The binder covers a largely hydrophobic surface on a STAS/SEC14 domain-containing protein from Sphingomonadales, where helices and neighboring loops display tryptophans and phenylalanines alongside a few polar groups.

Target sequence: MLAVECDKAAGFAELTLDGAMTGDEYAKVISAIDDALQSHDKLNLVCVLRHFGPVDWSIWPKDLVFHATHRNWMKHVAIVSDMGWVEPTMKVFAPFYAAEIQCFPLAKLDEARAWARTGSITRAAD

Starting binder, an 84-residue minibinder that engages through two helices: SNKLPKLSKEQKEKLIKKIKERSARMKKMIPKVLKGKAKIIRENPNMSEEEKKQELEDLQHFEKFLLDRVDYTAKVLIKLIKNN

Predicted starting complex, target first:
Amino acid sequence: MLAVECDKAAGFAELTLDGAMTGDEYAKVISAIDDALQSHDKLNLVCVLRHFGPVDWSIWPKDLVFHATHRNWMKHVAIVSDMGWVEPTMKVFAPFYAAEIQCFPLAKLDEARAWARTGSITRAAD
Amino acid sequence: SNKLPKLSKEQKEKLIKKIKERSARMKKMIPKVLKGKAKIIRENPNMSEEEKKQELEDLQHFEKFLLDRVDYTAKVLIKLIKNN
Repeated sequence: MLAVECDKAAGFAELTLDGAMTGDEYAKVISAIDDALQSHDKLNLVCVLRHFGPVDWSIWPKDLVFHATHRNWMKHVAIVSDMGWVEPTMKVFAPFYAAEIQCFPLAKLDEARAWARTGSITRAAD
Repeated sequence: SNKLPKLSKEQKEKLIKKIKERSARMKKMIPKVLKGKAKIIRENPNMSEEEKKQELEDLQHFEKFLLDRVDYTAKVLIKLIKNN
């Protein structure tokens, strides 16, 4: 399951991945992000990764079009996961992105949301 | 603009070469990094066998996702450049 909740006025989106990802779920996500990017140069993101499952092949044309249309569109990216391999892996791949990326455990989801919206100066505040 | 400008043959060849080189580097790096993470999971004394199995499965799906993205992106971008 892949889901999105978007606060368009604030330039913020929260993604949740729990297992398999379908093409229709992915299309809803990129449509919500594309719509928010009509009024913002960059978005702040929270990505909640509970489980990473199989990915439907139908996402790839949509993924390519989205990333061809939008470049450097992420500002703060909070990766929220209890999977032990996520943070060390993000440290290896983070230099390939212009975004500021931080990892949080699931227990710190509210802190992740606060950091994503405001950067490193706000902690656990809503 | 969302469209590529008209490219010379030399510009096409240079851009395709860059895409192939980047793709090759990523395809070498991804399995190497994730093999290291898989080893850490297998050797973790604080994880049950059930937890290890689940994390290794999630990691395998993530590896496939990354490799498929690299391959698909390179294939389509090269095709678009050749057809420019």

All structures and effects on binding here come from computational prediction, not measurement. Each candidate is made from the current lead, initially the starting binder, and compared with it. Residues belong to the binder unless marked as the target's.

Problem: What does L34A + F65K do?

Solution: It is computed to be strongly unfavorable, with no reliable pose. L34, on helix 1, only grazes target T89, but F65, on helix 2, rests against target F52, V55 and W60. Putting a charge in that hydrophobic patch is the likelier cause.

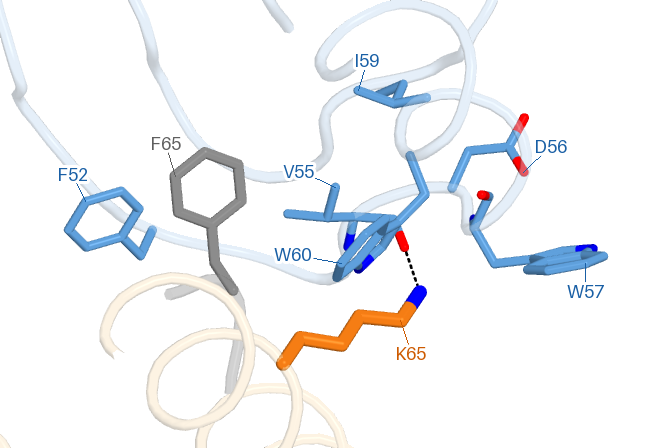
F65K near target F52, V55 and W60, with the old side chain gray, the new one orange and target residues blue. Each close-up shows one of several predicted models, with close polar atoms joined by dashes; only those that persist from model to model count as bonds in the text.

Problem: How does V33I + K37L + E55Y + Y72L fare?

Solution: This candidate is computed to be highly unfavorable. On helix 1, I33 keeps target V92 and L37 adds target W85. On helix 2, Y55 loses target W85 and moves a backbone hydrogen bond from target G84 to D82, while the smaller L72 loses target P61. These losses may outweigh the added packing.

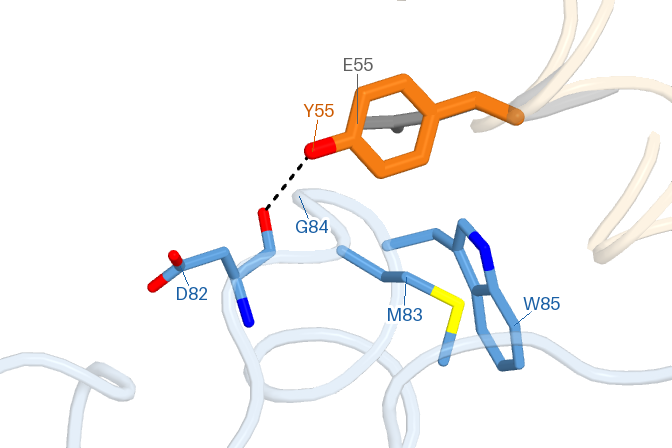
E55Y beside target D82, M83, G84 and W85.

Problem: What follows from I41E + L59I + F62I + D68N?

Solution: A strongly unfavorable effect is computed. I59, I62 and N68 keep their predecessors' partners, but E41, on helix 1, leaves target W85. Despite new contacts elsewhere, a carboxylate and two reshaped hydrophobic side chains may enclose that tryptophan less well.

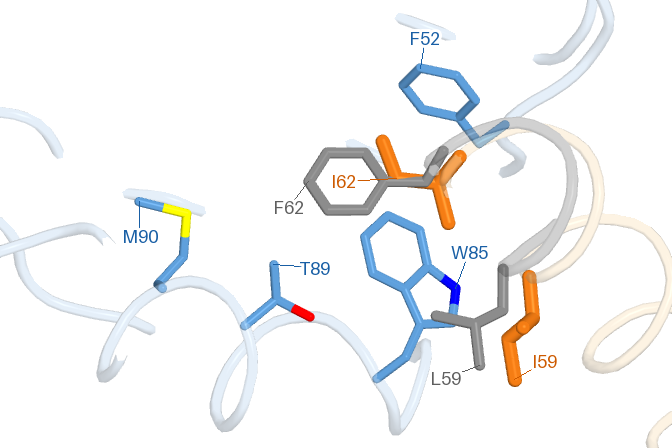
F62I and L59I near target F52 and W85.

Problem: What about F62I + Y72L, both on helix 2?

Solution: The pair is computed to be very unfavorable, and the binder cannot be placed with confidence. In the current lead, F62 bridges target F52 and W85, while Y72 covers target W60, P61 and L64. Smaller aliphatic groups probably cannot replace these broad rings.

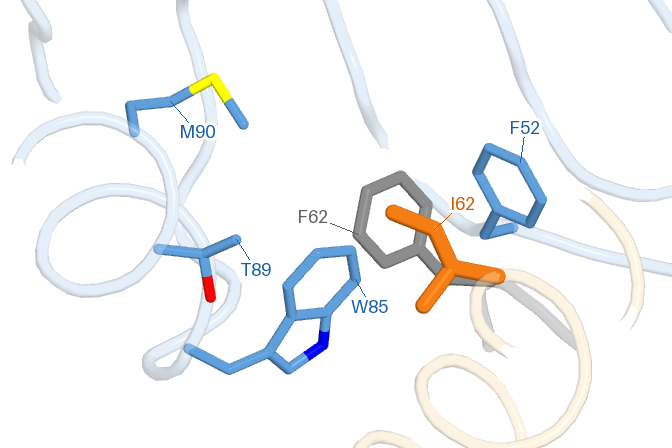
F62I with target F52, W85, T89 and M90.

Problem: How do two added aromatics, D58Y + D68F, compare?

Solution: Together they are computed to be strongly unfavorable. Both helix 2 positions keep their packing partners, but Y58 loses the hydrogen bond to target H51, and Q54 also leaves that histidine. A bulky ring may fit poorly against this target loop.

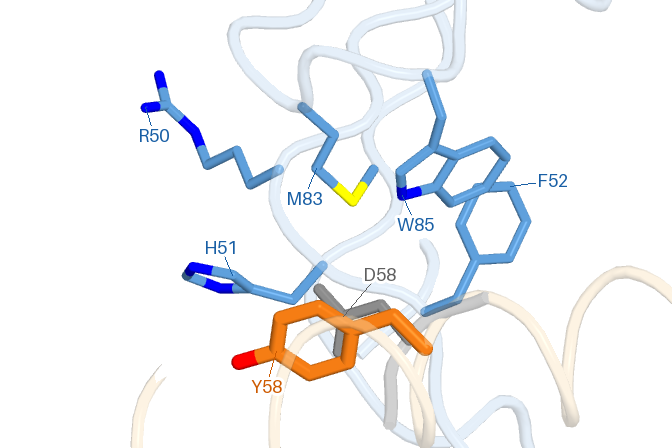
D58Y beside target H51, F52 and M83.

Problem: What is the effect of D58K + Y72E?

Solution: It is computed to be highly unfavorable, leaving no dependable pose. K58 reverses the charge of the group that bonds to target H51, and E72 puts a carboxylate where a ring meets target W60 and L64. Either could be responsible.

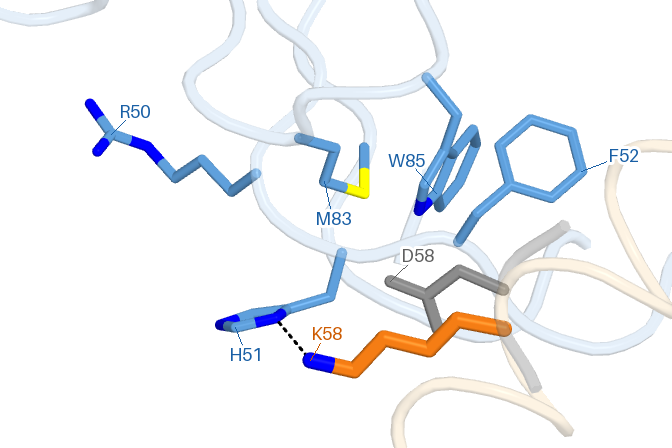
D58K near target R50, H51 and F52.

Problem: How does N2D + H61L + R69I + L77Q turn out?

Solution: The set is computed to be strongly unfavorable, and the pose shifts. L61 loses target P54, while I69 gives up a salt bridge to target D63 and a hydrogen bond to target H67. D2, in the N-terminal loop, pairs with target R71 but approaches the like-charged target D34, and Q77 hydrogen-bonds to target T69. The new peripheral links apparently cannot compensate for the losses along helix 2.

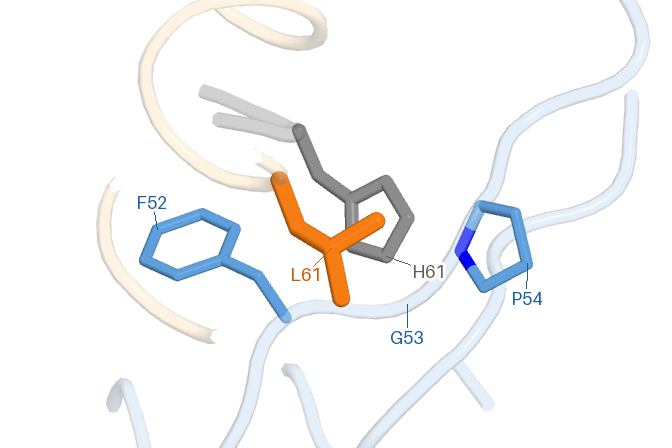
H61L against target F52, G53 and P54.

Problem: What happens with M29L + F65M?

Solution: This pair is computed to be favorable and becomes the current lead. M65 keeps target V55 and W60 but releases target F52. L29, on helix 1, lacks the methionine's steady contact with target F93 and F96. The contacts, being losses, do not explain the gain, though a flexible methionine may settle more easily at position 65.

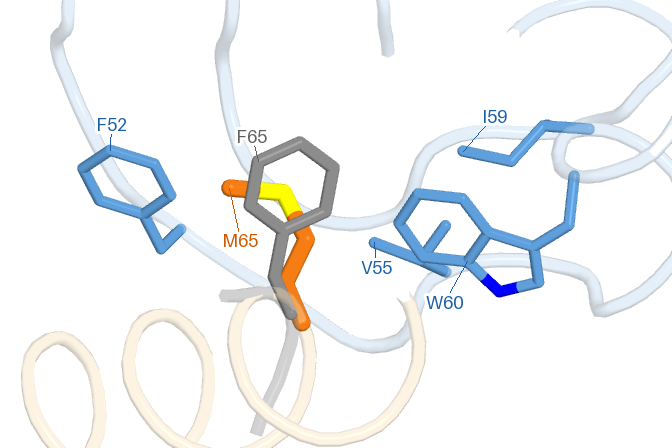
F65M among target F52, V55 and W60.

Problem: Where does L59I + F62Y + R69E + Y72V stand?

Solution: It is computed to be very unfavorable, without a trustworthy pose. E69 would face target D63 with a like charge, V72 removes a ring from target W60, and Y62 brings a hydroxyl to a hydrophobic site. Their separate costs are unknown.

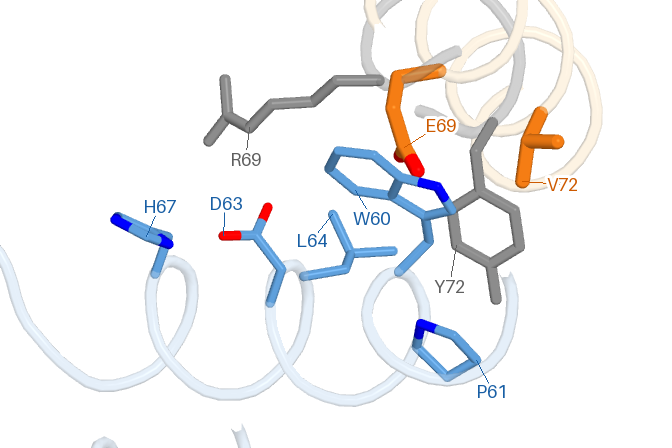
R69E and Y72V laid onto the earlier design's pose, near target W60, D63 and L64.

Problem: What does E55P + D58L do within helix 2?

Solution: The computed effect is strongly unfavorable, and the binder docks differently. Both positions leave target M83, and L58 trades the hydrogen bond to target H51 for packing against target F52 and F93. Proline may distort the helix, while leucine offers no polar side chain to hold the target loop.

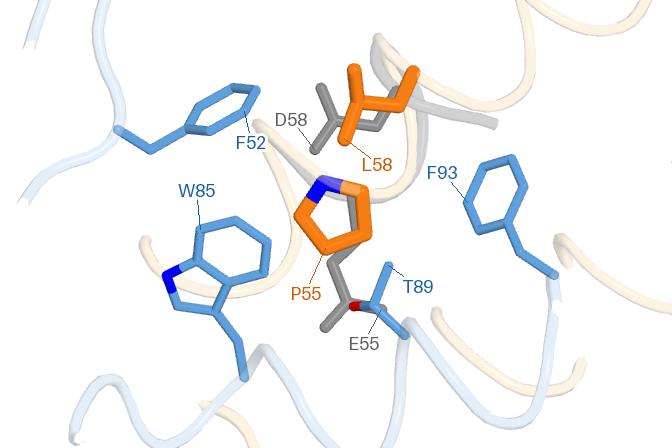
D58L and E55P near target F52, W85, T89 and F93, with the old binder laid onto the new pose.

Problem: How does K18R + I40A + K64Q + M65F compare?

Solution: This candidate is computed to be unfavorable. F65 regains target F52, and the other three positions have no steady target contact before or after. That supports a preference for methionine at 65, although the accompanying substitutions could act through the binder's fold.

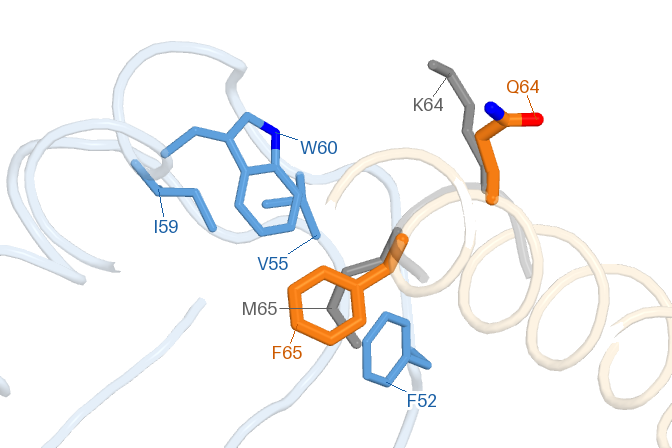
M65F and K64Q with target F52, V55 and W60.

Problem: What comes of D58E + F62L?

Solution: These substitutions are computed to be highly unfavorable, and no reliable pose emerges. E58 keeps the charge but is longer, which may misplace it beside target H51. L62 removes the ring between target F52 and W85, echoing the candidates that carry F62I.

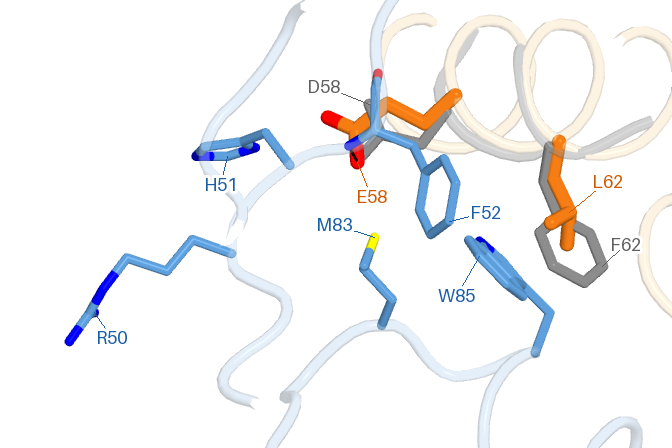
D58E and F62L near target H51, F52 and W85.

Problem: How does E55Q + D58Q + D68E + V76A fare?

Solution: It is computed to be roughly neutral, so the current lead stays. Q58 exchanges the hydrogen bond to target H51 for one to the backbone of target F52. Q55 and E68 hydrogen-bond to target W85 and W60 respectively, while A76 only brushes target L64. These polar replacements seem tolerated, though gains may be masking losses.

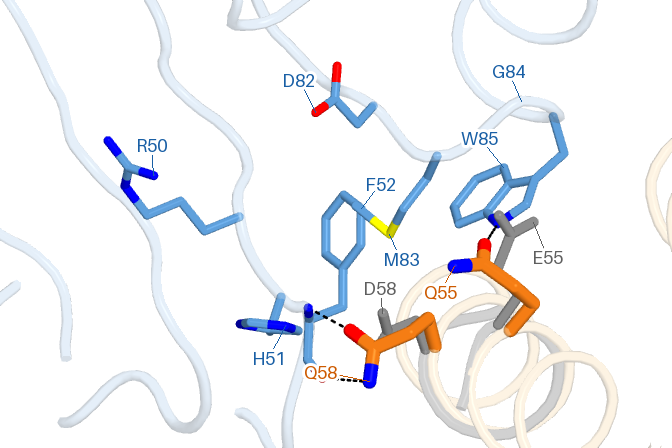
D58Q and E55Q beside target H51, F52, M83 and W85.

Problem: What results from R69V + Y72F?

Solution: A strongly unfavorable change is computed. V69 still touches target W60 but cannot form the salt bridge to target D63. F72 keeps target W60 and L64 and swaps target P61 for W57. The missing salt bridge is a plausible cause, but the tyrosine hydroxyl may also matter.

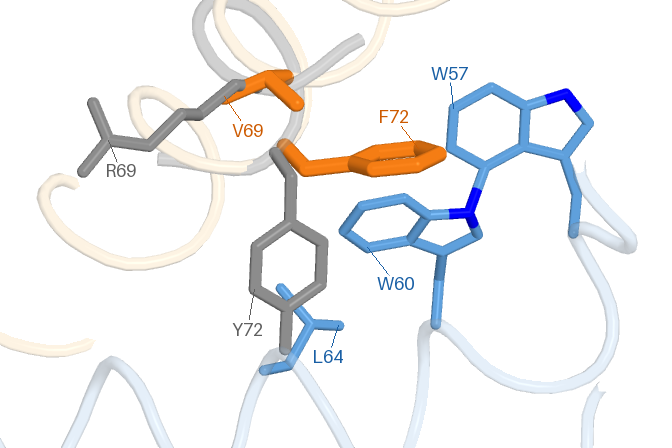
Y72F and R69V near target W57, W60 and L64, with the old binder laid onto the new pose.

Problem: And what of E55A + H61R?

Solution: The pair is computed to be very unfavorable. A55 loses target M83 and scarcely reaches target W85, whereas R61 retains target F52, G53 and P54. Lost packing or a long cation against the target loop could be costly, and the contacts do not settle which.

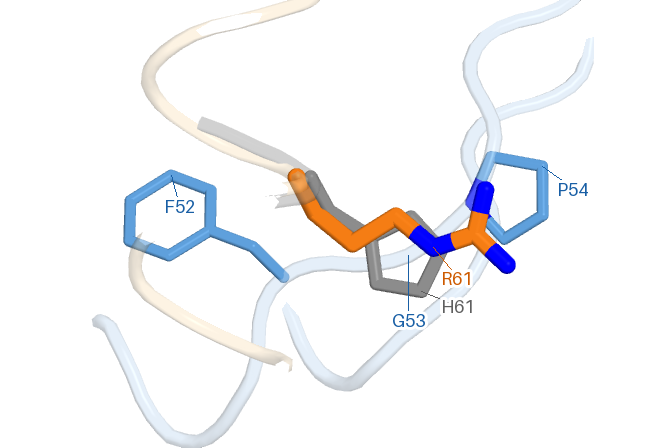
H61R against target F52, G53 and P54.

Problem: What does K3L + A24V + K37Q + L80E bring?

Solution: The combination is computed to be favorable and is carried forward. Q37, on helix 1, touches target W85 and P88, where the current lead's lysine touches only the tryptophan, and nearby L34 gains target T89. The other three positions make no steady contact. Helix 1 may sit more snugly, but no single substitution can be credited.

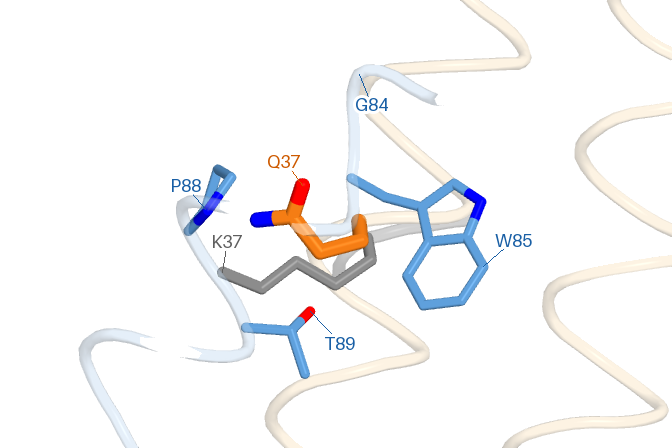
K37Q near target W85, P88 and T89.

The best design overall is K3L + A24V + M29L + K37Q + F65M + L80E, which has a confidently modelled interface and is predicted to improve on the start.

Final sequence: SNLLPKLSKEQKEKLIKKIKERSVRMKKLIPKVLKGQAKIIRENPNMSEEEKKQELEDLQHFEKMLLDRVDYTAKVLIKEIKNN

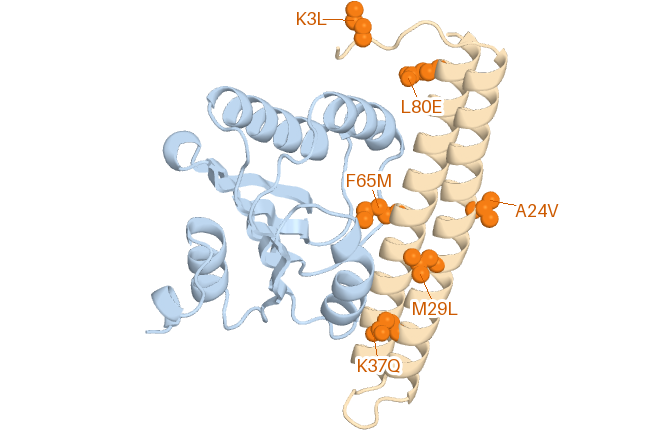
The final complex, with the target pale blue, the binder pale orange and side chains that differ from the start as orange spheres.

The predictions favor a binder whose helix 2 carries the interface, although every candidate combines substitutions and single-position preferences remain inferences. The hydrophobic center is best served by F62 between target F52 and W85, flexible M65 on target V55 and W60, and Y72 across target W60, P61 and L64. Around it, they favor R69 paired with target D63, H61 along the target loop from F52 to P54, and a hydrogen-bonding aspartate or possibly glutamine at 58. Glutamate or glutamine suits position 55.

Helix 1 completes the cover. In the final model, M26, L29 and I30 meet target F93, V33 meets target V92, and neutral Q37 and hydrophobic I41 meet target W85.

The predictions argue against charges at 41, 65 or 72, aliphatic replacements for the rings at 62 and 72, and loss of the arginine at 69. They also disfavor hydrophobic, aromatic or positive side chains at 58, and proline, alanine or tyrosine at 55. Additional contacts alone are no assurance of better predicted binding.